# Designing a minibinder for a strand edge of hydroxyisourate hydrolase

An exposed β-strand poses two chemical problems for a binder. Its backbone amides and carbonyls need hydrogen-bonding partners in the proper register, and the side chains projecting from either face need a complementary surface. The site examined here, on hydroxyisourate hydrolase from Pseudonocardia, mixed aromatic, aliphatic and small polar residues along such a strand and its neighbouring loops. All structures and binding effects described below were predicted by computation, not measured in experiments.

Target sequence: MPLTVEVVDLTHGRPASDVRVGLECSDGSVWTAVAAATTDESGRIDDWGGADGHDRDLRLVIDARRYFAAQGLLSSQADITIAVGPTSPWLVRHVPVLLAPFGYSTYTGLSS

Starting minibinder, 84 residues: MSRKPREVEIKIEAYIDGGEESRVEFHSYVRGGSYEEIIRSLKYSYNYYAYQAERNEELREAFRQFARELRKAILELEEELEEQ

The predicted pose of the binder on its target:
Amino acid sequence: MPLTVEVVDLTHGRPASDVRVGLECSDGSVWTAVAAATTDESGRIDDWGGADGHDRDLRLVIDARRYFAAQGLLSSQADITIAVGPTSPWLVRHVPVLLAPFGYSTYTGLSS
Amino acid sequence: MSRKPREVEIKIEAYIDGGEESRVEFHSYVRGGSYEEIIRSLKYSYNYYAYQAERNEELREAFRQFARELRKAILELEEELEEQ
């Protein structure tokens, strides 16, 4: 199952399209970029070109600043990073990200 | 005069359907901006999770738990704003 990301623009109550999201992988000491994508018109990414293996230690890097700046809004300077650890290969990995200019919220579900 | 920085972080783990092996980790982080902007952002998050709780039976109680934490943070910030 692919890693899926859904980004919602809380300020405008709509999907956050054209959000740049990097996918990074760790070997235990260094984070390396292994893919990048942008959200579609529904605020989703579900194709990482195969870089989103279930046995990898991954993180998402979300460029919220670029998204809000394109709308003429001030926002936090920091990228948002969200850890996505290894999972069983049959488990669904869905990462909702709820954006506001000065913050975010997210949740990651774990089913045993 | 510049707005005073405010940082709010809420991180909780909630169990799904009373199952001890299934959990949801919630994380909300807000920093910078005015108190009003931060409070508004948290209120949008609260409304989202409260809305989702009525539409997702599996995660209902977990969403309600996180919504309660967001509401606590909102009330605390509103009190701080009134004290300025």
């Amino acid at each position: 199952m692919p890693l899926t990301v859904e980004v919602v623009d809380l300020t405008h109550g709509r999907p956050a399209s054209d959000v740049r999201v990097g996918l990074e992988c760790s070997d235990g000491s260094v984070w390396t970029a292994v893919a990048a994508a942008t959200t579609d018109e529904s605020g989703r990414i579900d194709d990482w070109g195969g870089a989103d293996g279930h046995d990898r230690d991954l993180r998402l890097v979300i460029d919220a600043r670029r998204y809000f700046a394109a709308q003429g809004l001030l926002s936090s300077q920091a990228d948002i990073t969200i850890a996505v650890g290894p999972t069983s290969p049959w488990l669904v990995r869905h990462v909702p990200v709820l954006l506001a200019p000065f913050g975010y919220s997210t949740y990651t579900g774990l089913s045993s | 005069m510049s707005r005073k920085p405010r940082e709010v972080e809420i991180k909780i783990e909630a169990y799904i359907d009373g199952g001890e092996e299934s959990r949801v980790e919630f994380h909300s982080y807000v920093r910078g901006g005015s108190y009003e902007e931060i409070i508004r952002s948290l209120k949008y998050s609260y409304n989202y999770y409260a809305y989702q709780a009525e539409r997702n039976e599996e995660l209902r109680e977990a969403f309600r738990q996180f919504a309660r934490e967001l509401r606590k943070a909102i009330l605390e910030l509103e009190e701080e704003l009134e004290e300025q």

In the starting model, binder strand 2 ran antiparallel to the target strand, pairing the backbones of binder R23, E25, H27, Y29 and R31 with target L110, T108, T106, Y104 and F102, respectively. Binder helices 1 and 2 supplied further side-chain contacts. Each step introduced mutations into the running best and was compared with it.

## Strand 2 and the adjoining face of helix 1

Step 1 combined I16S with E25T and left predicted affinity about the same, so neither was kept. Binder loop position 16 had no steady contact with the target in either form. Threonine at 25 preserved the backbone hydrogen bond to target T108, an interaction that does not require a glutamate side chain.

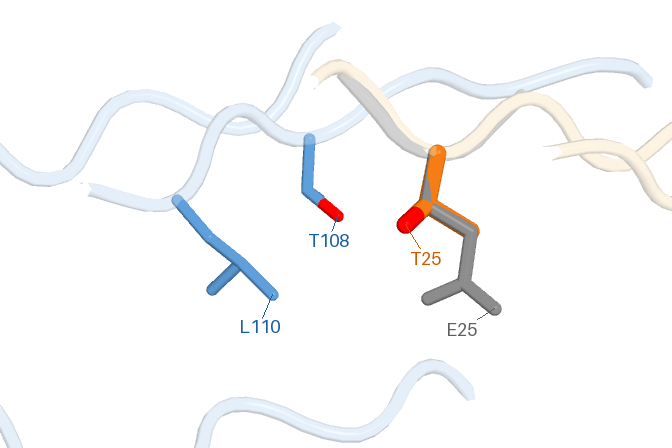
Binder E25T beside target T108 and L110, with the old side chain in gray, the new one in orange and target residues in blue. The close-ups each come from a single predicted structure, whose polar contacts are dashed; the discussion ignores those that don't recur across predictions.

In step 2, E25L and Y49H were predicted to weaken binding and were discarded. Binder L25 retained the backbone pairing and added packing against target L110. On helix 1, however, Y49 had rested against target L98, S105 and Y107 and hydrogen-bonded to S105, whereas the smaller histidine only grazed them. That loss probably outweighed the gains, which included hydrogen bonds from binder S28 and S45 to target S105.

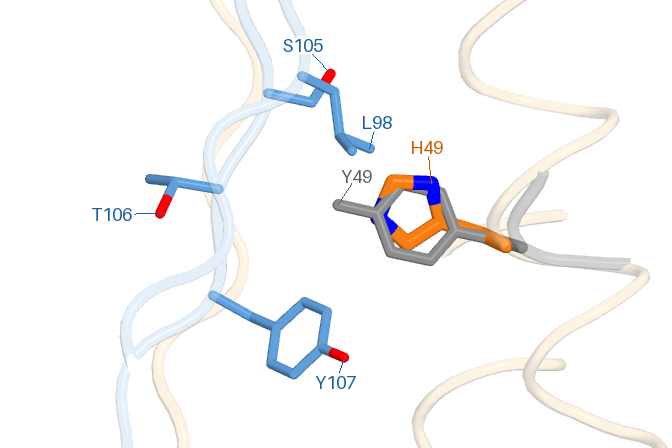
Binder Y49H with target L98, S105, T106 and Y107.

Step 3 introduced S22K and Y49W, and predicted affinity was lower. Binder loop residue K22 reached target W90, while W49 contacted target P96, L98, T106 and Y107 and still hydrogen-bonded to S105. Other contacts appeared too, although binder S28 lost its hydrogen bond to the backbone of target Y104. The broader interface did not readily explain the decline, and both mutations were dropped.

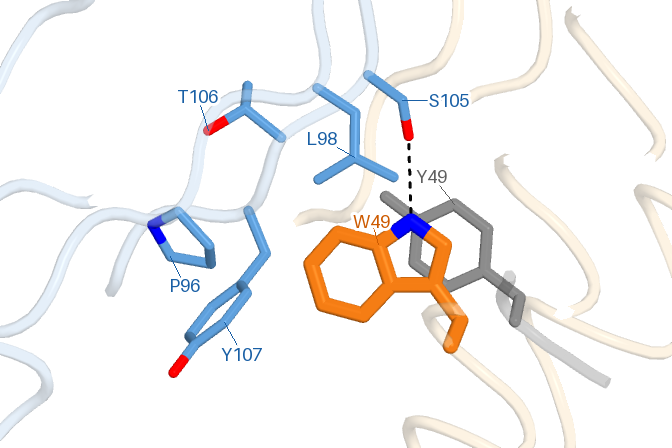
Binder Y49W among target P96, L98, S105, T106 and Y107.

S22H and Y29W, in step 4, made little difference to predicted affinity and were not retained. Binder H22 found no lasting partner on the target. W29 reproduced both the backbone pairing and the packing of tyrosine against target Y104, suggesting that the larger ring had little to add.

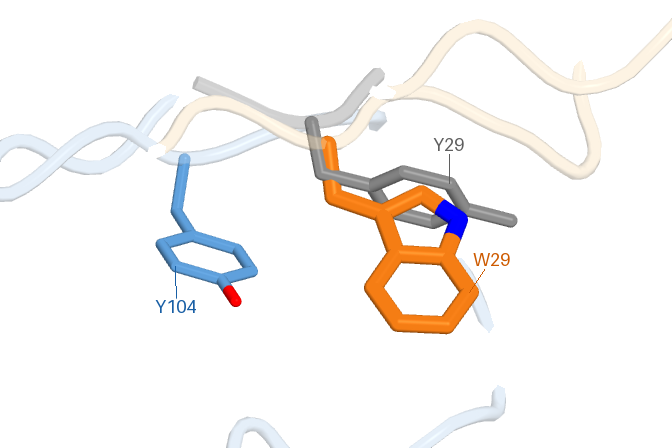
Binder Y29W next to target Y104.

Step 5 paired V30M with Y49P and gave lower predicted affinity, leaving the starting design as the running best. Binder M30 added target Y104 to the F102 and G103 contacts of valine, but P49 lost every steady contact of the tyrosine. Proline also lacks the amide hydrogen used in helical hydrogen bonding, making it the likelier cause.

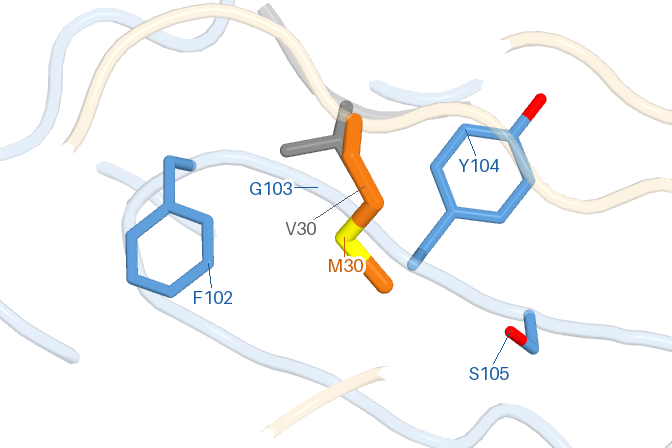
Binder V30M alongside target F102, G103, Y104 and S105.

## The surroundings of target Y107

F26L and A50V, introduced in step 6, were predicted to strengthen binding greatly, and both entered the running best. Binder L26 lay against target Y107 as phenylalanine had, and helix position 50 made no steady target contact before or after. Binder S28 switched its hydrogen bond from the backbone of target Y104 to S105. These modest changes did not explain so large a gain. Better packing between the binder's own strand and helix was one possibility, but neither mutation could be credited alone.

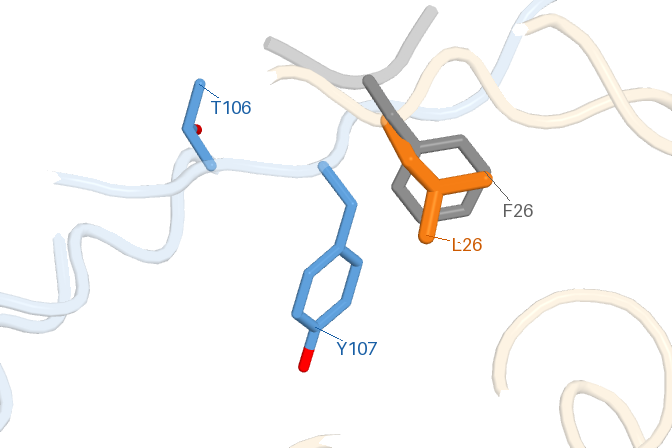
Binder F26L near target T106 and Y107.

With L26F and F63H in step 7, predicted affinity was far lower, and the pair was rejected. The restored F26 met target S105 instead of Y107, and binder Y49 lost its packing against S105. On helix 2, H63 kept contact with target Y107 and added a hydrogen bond to it. Crowding by F26 or the cost of burying a polar histidine could have been responsible.

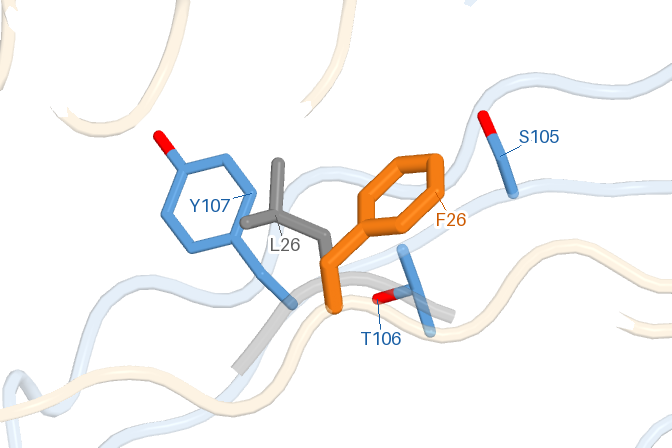
Binder L26F with target S105, T106 and Y107.

## The flanks of the paired strands

Step 8 brought H27Y and Y44L, which raised predicted affinity and were carried forward. Binder Y27 kept the backbone hydrogen bonds of histidine while laying its ring against target Y104 and T106. L44 touched only target L10, where tyrosine had also reached T11 and A100, and binder V30 lost contact with target F102. The new cross-strand packing offered a plausible explanation, although leucine may have contributed.

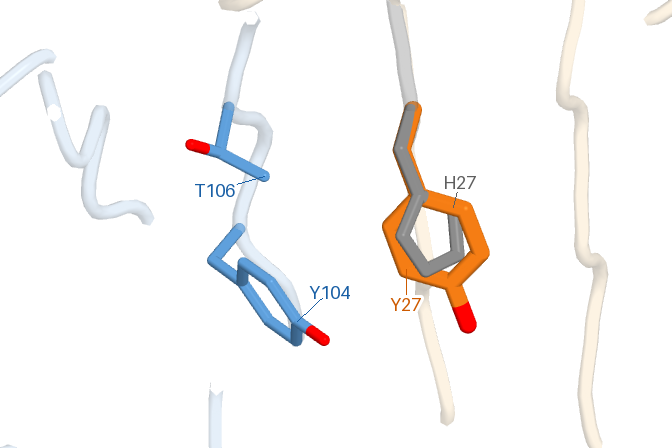
Binder H27Y opposite target Y104 and T106.

In step 9, E21D and Y49W were predicted to weaken binding sharply, so the running best stood. Binder loop residue D21 gained packing and a hydrogen bond with target S112. W49 contacted target L98, T106 and Y107 but gave up both packing and hydrogen bonding with S105, which bonded to binder S45 instead. Together with step 3, this suggested that tryptophan fitted the site less well than tyrosine.

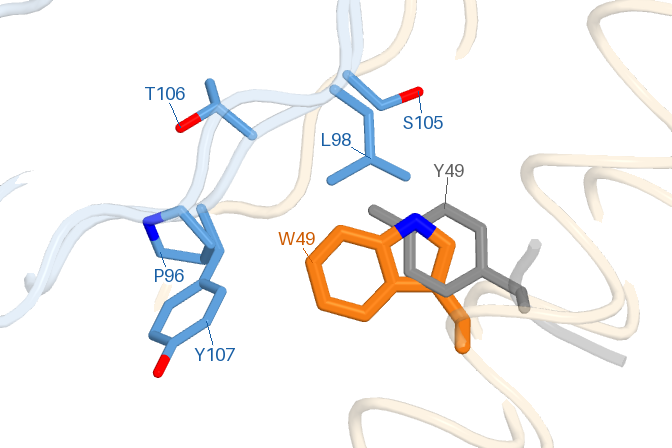
Binder Y49W shown with target P96, L98, S105, T106 and Y107.

Step 10, comprising R23Y and E25R, lowered predicted affinity and was set aside. Both binder positions kept their backbone pairing and their contact with target L110, and Y23 also reached target S112. Binder E13, on strand 1, no longer rested against L110. That loss, or the altered charge pattern on the binder's sheet, may have mattered.

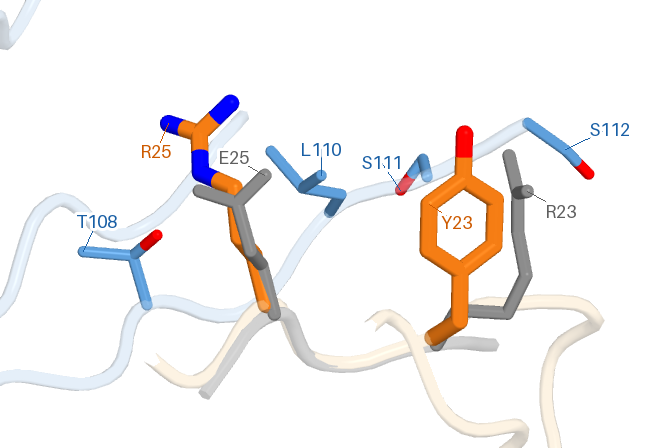
Binder E25R and R23Y beside target T108, L110, S111 and S112.

## The helices and the surface near target L10 and F102

S41A and S45I gave higher predicted affinity in step 11 and joined the running best. Both serines on binder helix 1 had only skimmed the target. A41 now sat against target F102, and I45 reached target L10, Y104 and S105. Replacing poorly engaged hydroxyls with nonpolar groups probably suited this largely hydrophobic patch, and both replacements favor a helix more than serine does.

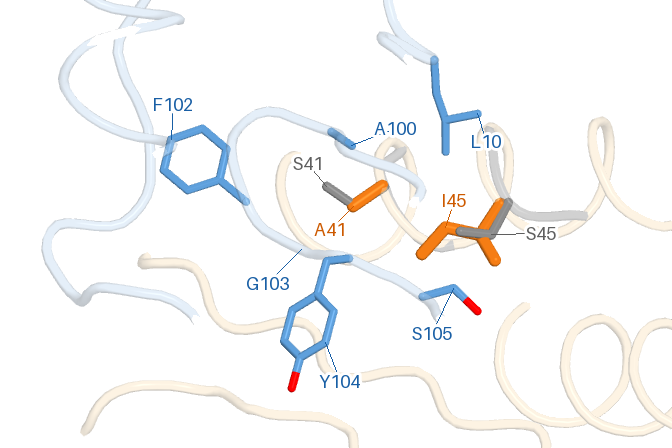
Binder S45I and S41A with target L10, A100 and F102 through S105.

Step 12 combined A41K with F66R, and predicted affinity fell steeply. Binder A41 had contacted target F102, while F66 on helix 2 had only brushed target S105. The variant could not be placed reliably on the target, so its contacts were unknown, and it was discarded. Long, charged side chains may have disrupted the interface, the binder's core or both.

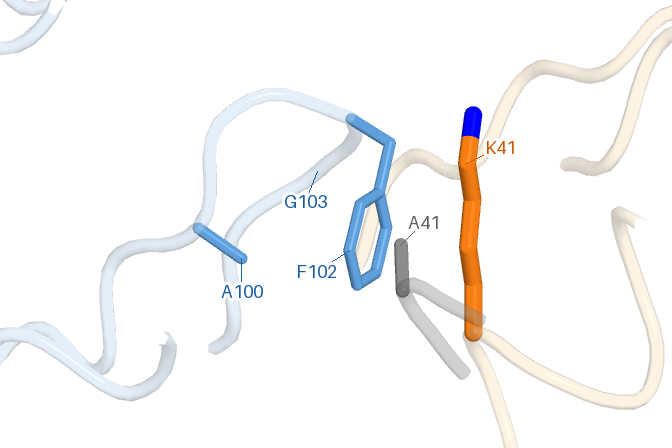
Binder A41K and target A100, F102 and G103.

Y27K and F63W, in step 13, were predicted to weaken binding greatly and were not kept. Again, no dependable bound arrangement emerged. Lysine removed the ring that had covered target Y104 and T106, and tryptophan added bulk where F63 had met target Y107, but their effects could not be separated.

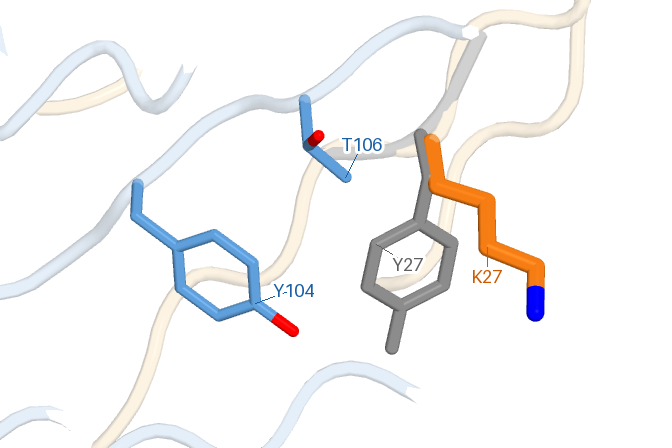
Binder Y27K and target Y104 and T106.

After A41L and L44H in step 14, predicted affinity was much lower, and the running best was unchanged. Binder L41 contacted target L10 and A100 in place of F102, while H44 kept target L10 but lost T11. Binder Y27, V30 and E37 also lost packing against target T106, G103 and F102, respectively. A larger residue at 41 may have displaced the helix, with the polar histidine perhaps adding to the cost.

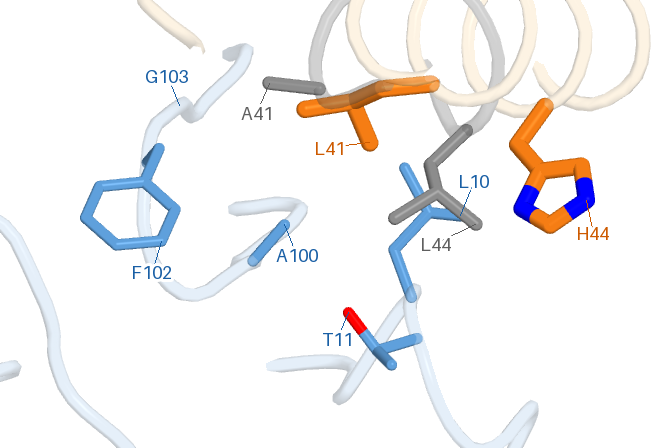
Binder A41L and L44H near target L10, T11, A100, F102 and G103.

## The ends of strand 2

Step 15 introduced R23Y and Y49I, which were predicted to weaken binding severely and were dropped. Binder Y23 lost the backbone pairing with target L110, and I49 made only glancing contact with target L98, leaving S105 and Y107 behind. Because Y23 had maintained that pairing in step 10, removal of the Y49 ring may have loosened the interface more widely.

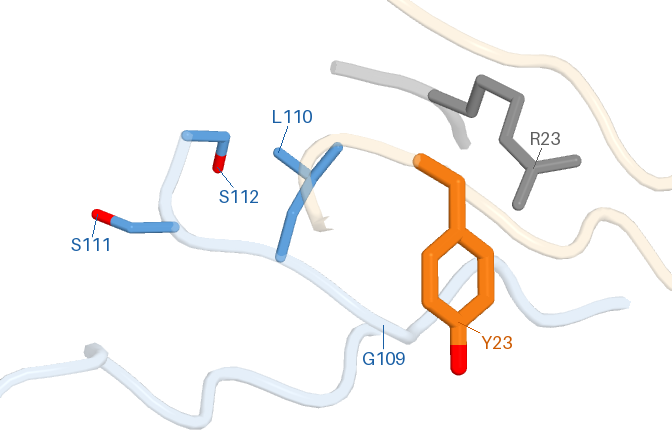
Binder R23Y beside target G109, L110, S111 and S112.

E21Y and R31Y, in step 16, left predicted affinity essentially unchanged and were not adopted. Binder Y21 scarcely reached the target. Y31 retained backbone pairing with target F102 and added packing against target S76 and hydrogen bonds with S76 and A78. These peripheral contacts brought no evident benefit.

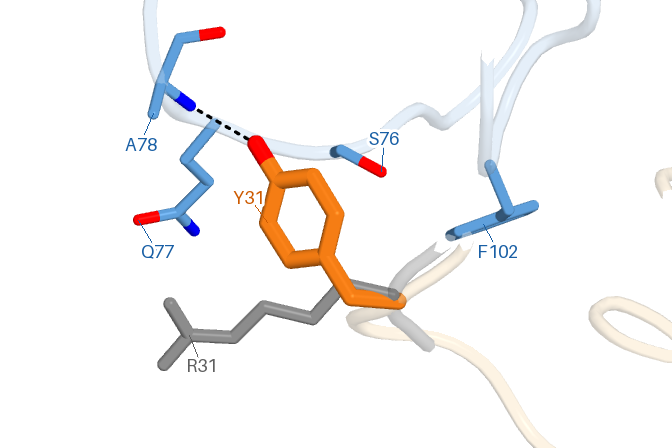
Binder R31Y with target S76, Q77, A78 and F102.

## The assembled interface

The overall best design came from step 11 and carried F26L, H27Y, S41A, Y44L, S45I and A50V. Its interface was modelled with confidence, and its predicted affinity was far higher than that of the starting design.

Final sequence: MSRKPREVEIKIEAYIDGGEESRVELYSYVRGGSYEEIIRALKLIYNYYVYQAERNEELREAFRQFARELRKAILELEEELEEQ

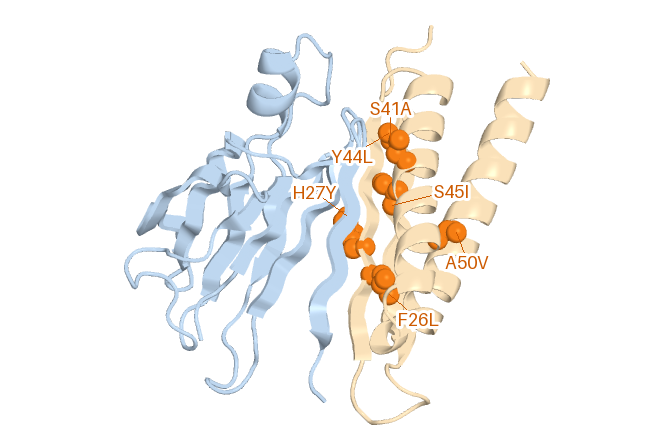
The whole final complex, with the target in pale blue, the binder in pale orange and side chains that differ from the start as orange spheres.

The predictions favored a binder strand paired through positions 23, 25, 27, 29 and 31 with the target backbone from L110 to F102. On one face, aromatic binder residues at 27 and 29 covered target Y104. On the other, binder L26 and F63 met target Y107, while helix 1 presented a small alanine at 41 to target F102 and aliphatic residues at 44 and 45 to target L10. Binder V50 accompanied the largest gain without steadily touching the target. Tyrosine was preferred at binder position 49, where it combined packing against target L98 and Y107 with a hydrogen bond to S105.

Because mutations came in pairs, these individual preferences remained inferences. The predictions disfavored every variant that replaced binder Y49, as well as those with bulk or charge at 41, lysine at 27, histidine at 44, histidine or tryptophan at 63, arginine at 66 or tyrosine at 23. Overall, they favored closely fitting, mostly nonpolar side chains around an intact strand pairing over extra contacts at its edges.